A phenylalanine projects from a helix at the centre of this binding site, with hydrophobic neighbours close by and charged side chains around them. It belongs to the target, a hydrogenase maturation protease from the Parcubacteria group.

Target sequence: MKIIIYIFGNPLIEEDNTPLKLMPELKNKFPNINFIEIDPNENLKPNNKKLIIIDTAVDIDKVILIDDIETLETNNSFSMHDMDLAFNLKLLYKIGKLEKIKIFAIPPNIKKEEALEQLTTLISNNI

The starting design is a three-helix minibinder of 71 residues: SDLDEIEDFFLRAIRRVREEFGDDYDDEEYVEEFMRFFREFRRKSGGSGPSPEEFYLMIRDFERYLRERRQ

All structures and binding changes here come from computation, not measurement. Each round alters the working design, the best binder so far.

## Round 1: Position 34

The binder's Phe34, in helix 2, rests against that central phenylalanine, the target's Phe87. How does leucine in place of Phe34 affect the favourability of binding?

Prediction: It goes down sharply, and the working design stays. The variant cannot be placed reliably on the target. Leucine may be too small to replace the contact between rings.

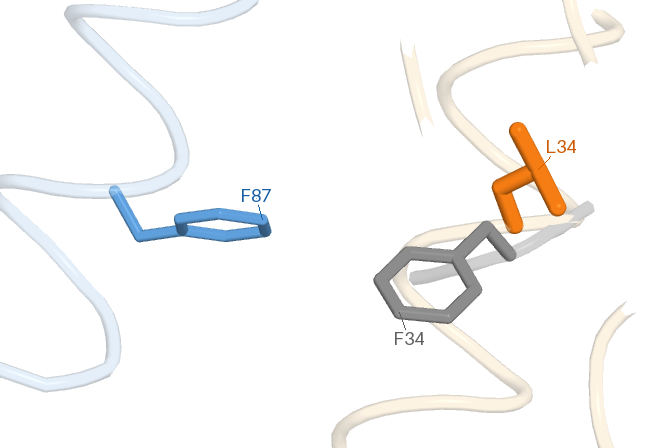
Leucine in place of Phe34 near the target's Phe87, with the old side chain gray, the new one orange and the target blue. The close-ups each come from a single predicted structure, whose polar contacts are dashed; some don't hold up in repeat predictions, and the text doesn't count them.

## Round 2: Positions 3 and 10

In helix 1, the binder's Leu3 touches the target's Glu73, Met83, Ala86, Phe87 and Lys90, while Phe10 meets target Leu91. Would you keep or drop a variant with methionine in place of Leu3 and tyrosine in place of Phe10?

Prediction: Drop it; modelled binding suffers badly. No dependable complex emerges. Methionine's flexibility or the cost of burying tyrosine's hydroxyl could be responsible.

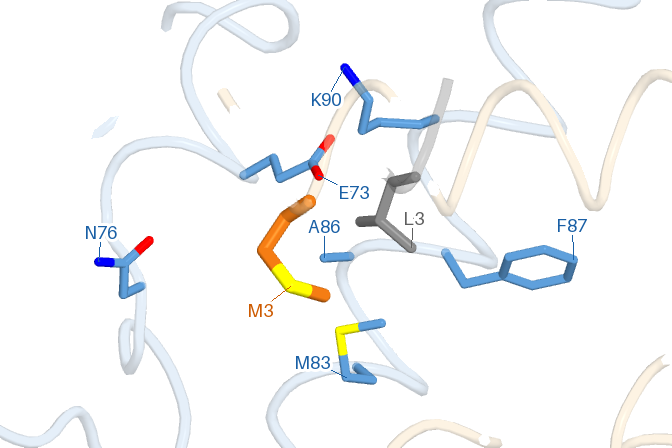
Methionine in place of Leu3, overlaid on the earlier pose, with target Glu73, Asn76, Met83, Ala86, Phe87 and Lys90.

## Round 3: Positions 7 and 8

The binder's Glu7 and Asp8 form salt bridges with target Lys94, and Glu7 also lies along target Phe87, Lys90 and Leu91. How do aspartate in place of Glu7 and glutamate in place of Asp8 alter the interaction?

Prediction: It is greatly diminished, and both are dropped. The binder's position becomes uncertain. Since the charges are preserved, side-chain length probably matters.

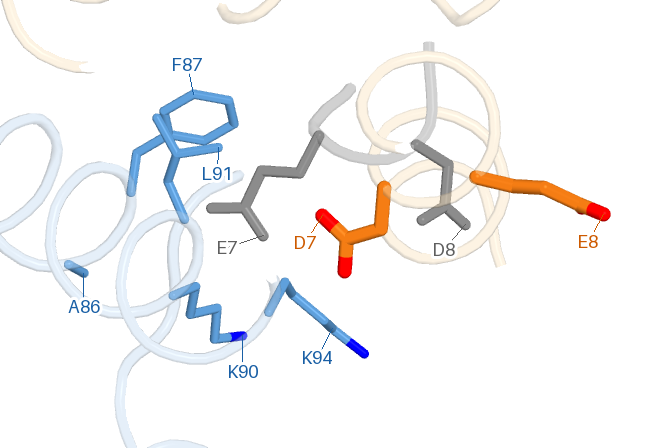
Aspartate in place of Glu7 and glutamate in place of Asp8, with target Ala86, Phe87, Lys90, Leu91 and Lys94.

## Round 4: Positions 3 and 34

The binder's Leu3 and Phe34 reach target Phe87 from different helices. With phenylalanine in place of Leu3 and asparagine in place of Phe34, how does affinity compare with the working design's?

Prediction: It falls far short, and the variant is set aside. Its contacts cannot be trusted. Crowding at position 3 and lost hydrophobic surface at 34 are both plausible causes.

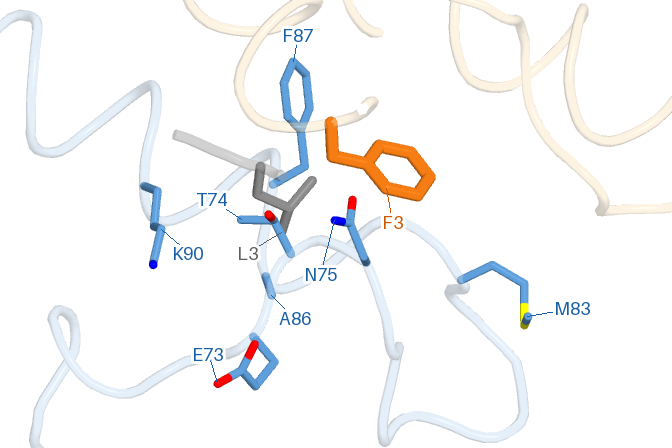
Phenylalanine in place of Leu3, with target Glu73, Thr74, Asn75, Met83, Ala86, Phe87 and Lys90.

## Round 5: Position 2

The binder's Asp2 makes a backbone hydrogen bond to target Glu73, bringing like charges close. Does lysine in place of Asp2 affect binding?

Prediction: It doesn't appear to, so Asp2 stays. Lys2 only grazes Glu73, while binder Arg42 settles against target Asp84. Any relief from repulsion may be offset by the lost hydrogen bond.

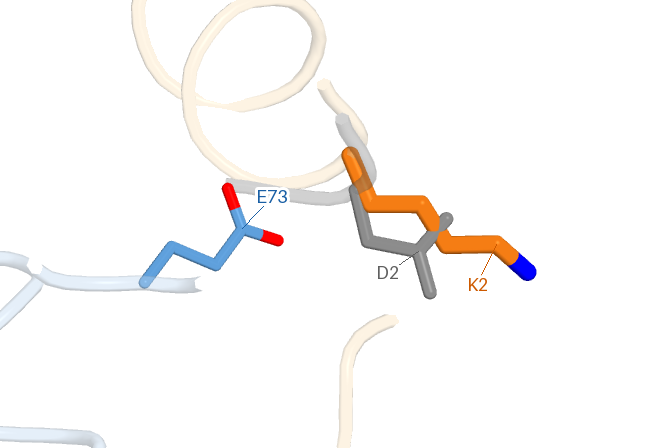
Lysine in place of Asp2, with target Glu73.

## Round 6: Positions 8 and 34

The binder's Asp8 pairs with target Lys94, and its Phe34 touches target Phe87. With glutamate in place of Asp8 and leucine in place of Phe34, does binding drop?

Prediction: Yes, steeply, and neither is kept. No clear binding arrangement is found. Leu34 alone was similarly damaging in round 1, so this says little about Glu8.

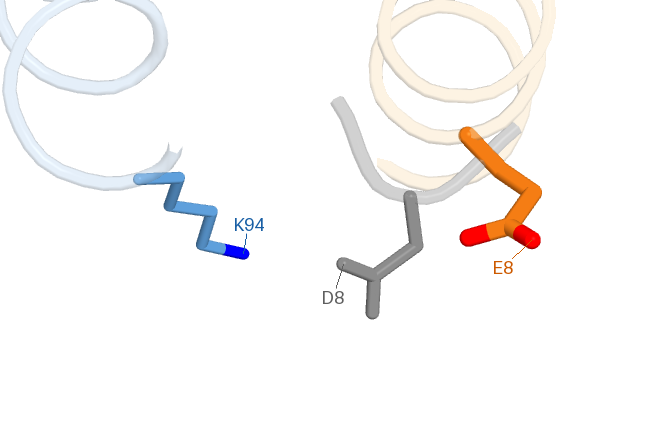
Glutamate in place of Asp8, with target Lys94.

## Round 7: Positions 7 and 39

The binder's Glu7 lies between target Lys90 and Lys94, and its Arg39 hydrogen-bonds to the backbone of target Asn41. How do arginine in place of Glu7 and valine in place of Arg39 affect the favourability of binding?

Prediction: It goes far down, and both are discarded. The complex is left unresolved. Arg7 probably repels the lysines, and valine's side chain cannot form a hydrogen bond.

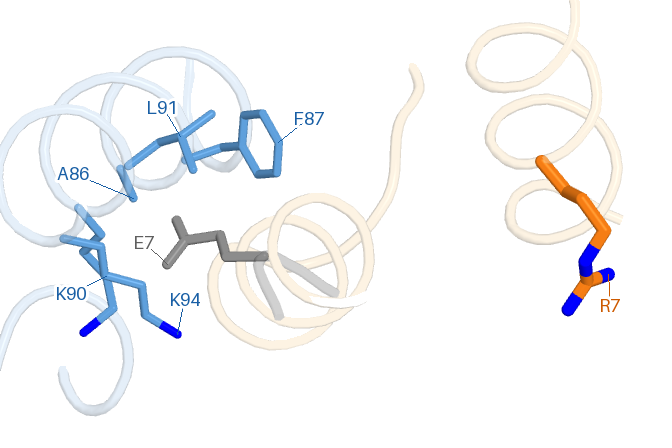
Arginine in place of Glu7, overlaid on the earlier pose, with target Ala86, Phe87, Lys90, Leu91 and Lys94.

## Round 8: Positions 11 and 28

The binder's Leu11 touches target Leu91 and Lys94; its Glu28 touches target Ile95 and forms a salt bridge with Lys97. Would you keep or drop methionine in place of Leu11 together with glutamine in place of Glu28?

Prediction: Drop them; computed binding suffers. Met11 trades Leu91 for Ile95, and Gln28 meets Lys97 without a salt bridge. The binder's Asp4 and Glu7 also lose their bridges to Lys94, so weaker charge pairing may contribute.

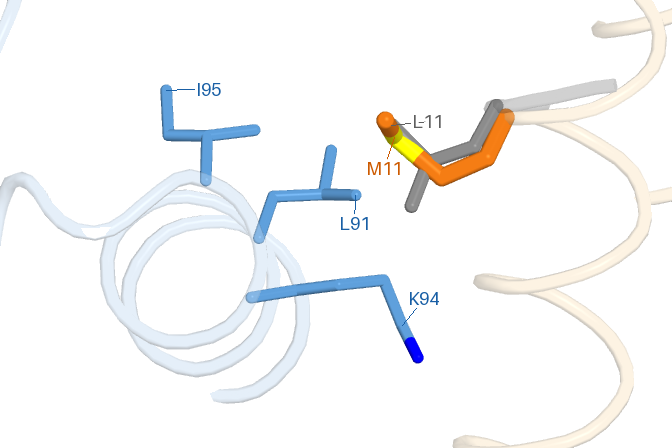
Methionine in place of Leu11, with target Leu91, Lys94 and Ile95.

## Round 9: Positions 2 and 50

The binder's Asp2 sits by target Glu73, and its loop residue Pro50 only brushes target Met83 and Asp84. How do threonine in place of Asp2 and serine in place of Pro50 alter the interaction?

Prediction: It is enhanced, and this becomes the working design. Thr2 keeps the backbone hydrogen bond to Glu73 without the like charge, and Ser50 hydrogen-bonds to Asp84. Either or both could account for the gain.

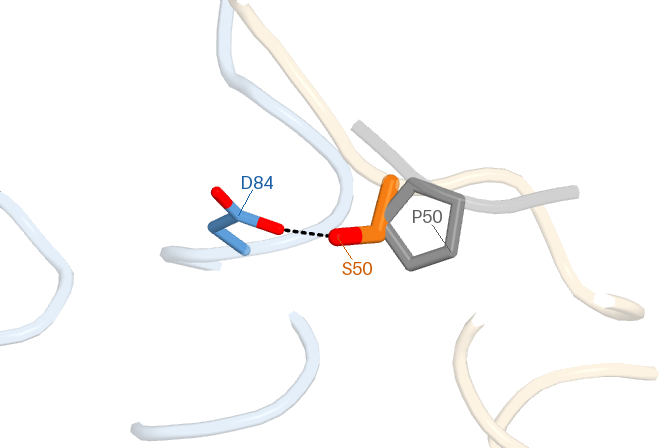
Serine in place of Pro50, with target Asp84.

## Round 10: Positions 32 and 38

In helix 2, the binder's Glu32 forms a salt bridge with target Lys45, and its Phe38 lies against target Asn41 and Asp84. With asparagine in place of Glu32 and leucine in place of Phe38, how does affinity compare?

Prediction: The variant outperforms the working design and replaces it. Asn32 meets target Asn43, which gains a hydrogen bond from binder Arg36. Leu38 makes little contact, while binder Arg42 and Phe55 close in on Asp84. The smaller side chains may let their neighbours fit this polar patch better.

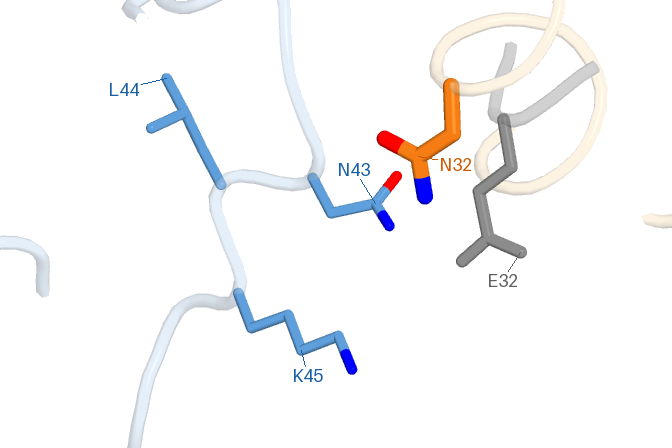
Asparagine in place of Glu32, with target Asn43, Leu44 and Lys45.

## Round 11: Positions 11 and 55

The binder's Leu11 now touches target Leu91, Lys94 and Ile95; its Phe55, in helix 3, covers target Met83, Asp84 and Phe87. Do alanine in place of Leu11 and glutamate in place of Phe55 affect binding?

Prediction: They seem to: binding weakens greatly, and neither is kept. The binder finds no convincing position. Both substitutions remove hydrophobic surface, and Glu55 may also repel Asp84.

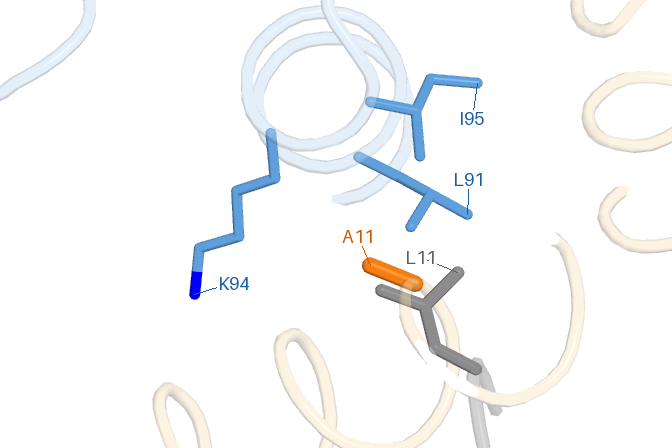
Alanine in place of Leu11, with target Leu91, Lys94 and Ile95.

## Round 12: Position 7

The binder's Glu7 still runs along target Phe87, Lys90 and Leu91 and pairs with Lys94. With lysine in place of Glu7, does binding drop?

Prediction: Yes, it drops, so Glu7 stays. Lys7 touches only Leu91 and Lys94, and the binder's Asp4 and Asp8 lose their salt bridges to Lys94. A positive charge here apparently unsettles the surrounding network.

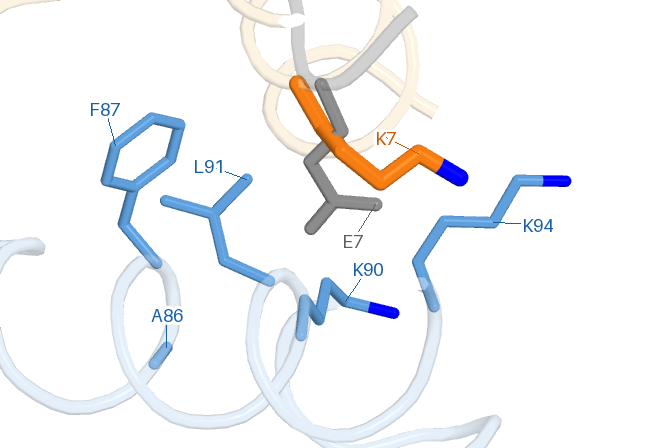
Lysine in place of Glu7, with target Ala86, Phe87, Lys90, Leu91 and Lys94.

## Round 13: Positions 10 and 32

The binder's Phe10 contacts target Leu91, and its Asn32 contacts target Asn43. How do valine in place of Phe10 and glutamine in place of Asn32 affect the favourability of binding?

Prediction: It goes down sharply, and both are dropped. Each new residue keeps its partner, so those contacts don't explain the fall. The cause may be indirect: binder Leu3 loses target Ala86 and Lys90, and binder Arg36 loses its hydrogen bond to Asn43.

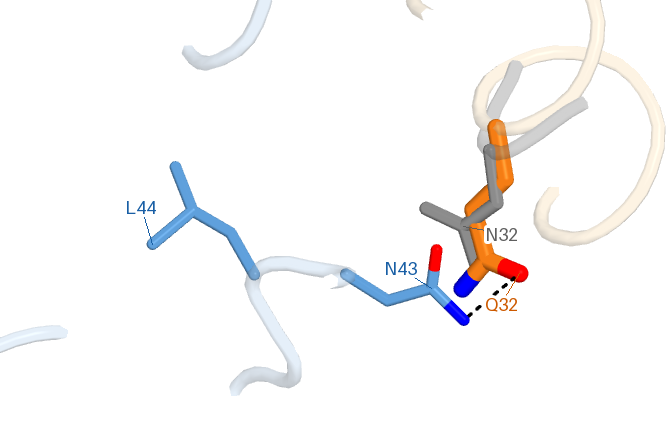
Glutamine in place of Asn32, with target Asn43 and Leu44.

## Round 14: Positions 10 and 55

The binder's Phe10 leans on target Leu91, and its Phe55 on target Met83, Asp84 and Phe87. Would you keep or drop glutamine in place of Phe10 together with leucine in place of Phe55?

Prediction: Drop them; expected binding suffers severely. No trustworthy complex is obtained. Polar glutamine may suit Leu91 poorly, though this round alone cannot separate the substitutions.

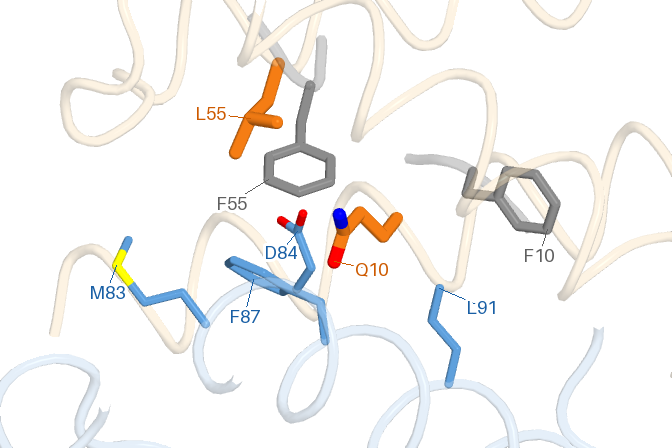
Glutamine in place of Phe10 and leucine in place of Phe55, with target Met83, Asp84, Phe87 and Leu91.

## Round 15: Positions 28 and 31

The binder's Glu28 lies against target Lys97, and its Val31 against target Leu91. How do leucine in place of Glu28 and isoleucine in place of Val31 alter the interaction?

Prediction: It is greatly diminished, and the working design stands. The geometry is too uncertain to read. Losing an acid near Lys97 or crowding Leu91 might be the cause.

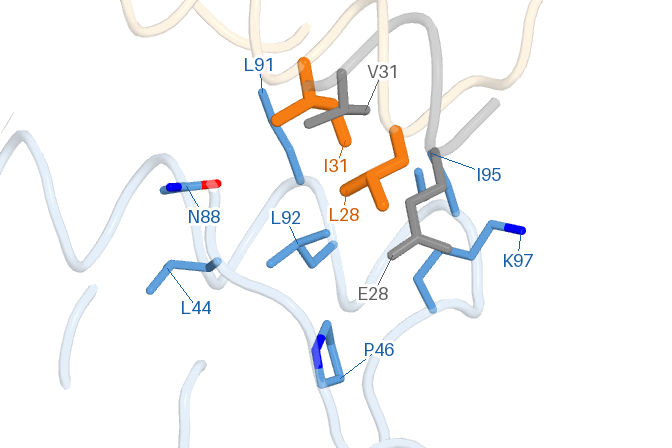
Leucine in place of Glu28 and isoleucine in place of Val31, with target Leu44, Pro46, Asn88, Leu91, Leu92, Ile95 and Lys97.

## Round 16: Position 55

The binder's Phe55 spans target Met83, Asp84 and Phe87. With only leucine in place of Phe55, how does affinity compare?

Prediction: The variant outperforms the working design and is adopted. Leu55 touches just Phe87, and some contacts elsewhere disappear, so the contacts don't explain the gain. Leucine may simply fit more easily while remaining hydrophobic. Round 14 differs only by Gln10, which points to that residue as the source of its loss.

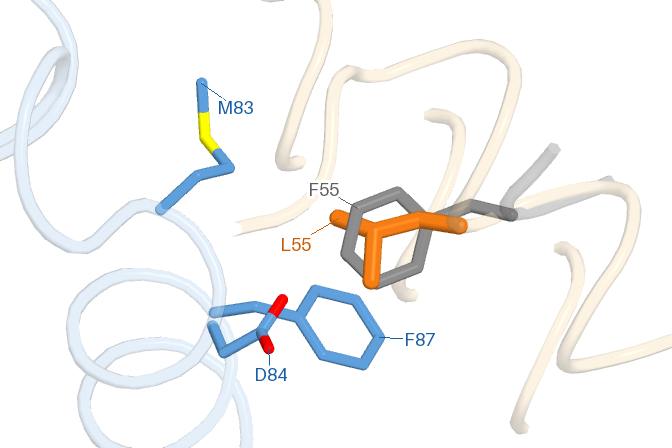
Leucine in place of Phe55, with target Met83, Asp84 and Phe87.

## The final design

The best design carries Thr2, Asn32, Leu38, Ser50 and Leu55. It is predicted to bind far better than the start, with a confidently modelled interface.

Final sequence: STLDEIEDFFLRAIRRVREEFGDDYDDEEYVNEFMRFLREFRRKSGGSGSSPEELYLMIRDFERYLRERRQ

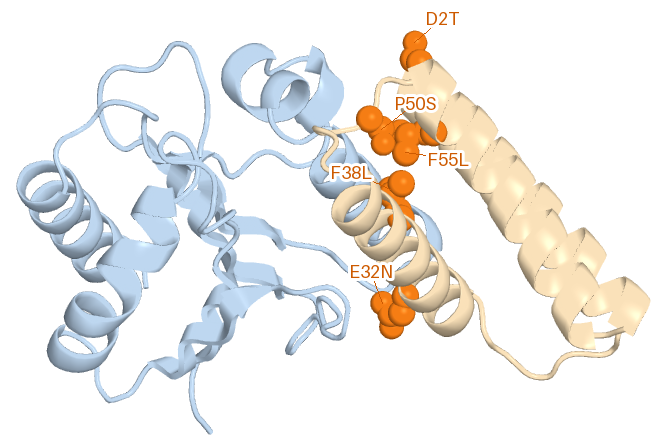
The final complex, with the target pale blue, the binder pale orange and side chains that differ from the start as orange spheres.

## What this target wants

The predictions favor hydrophobic cover over the target's Phe87 and Leu91. The binder's Leu3, Ile6, Phe34 and Leu55 surround the former, and its Phe10, Leu11 and Val31 meet the latter. The preferred size depends on position: phenylalanine beats leucine at 34, while leucine beats phenylalanine at 55.

They also favor acids at binder positions 4, 7 and 8, facing target Lys90 and Lys94, with glutamate at 7. At the edges, small neutral polar residues appear suitable: Thr2 by target Glu73, Ser50 by target Asp84 and Asn32 by target Asn43, alongside leucine at 38. These arrive in pairs, so their individual worth is unknown. The binder's Arg36 and Arg39 hydrogen-bond to the target's loop, and its Arg42 pairs with target Asp84.

The predictions argue against a positive charge at binder position 7, glutamine at 10 and loss of the ring at 34. Paired substitutions also suggest caution over replacing the binder's Leu3, Leu11, Glu28 or Val31, or putting an acid at 55.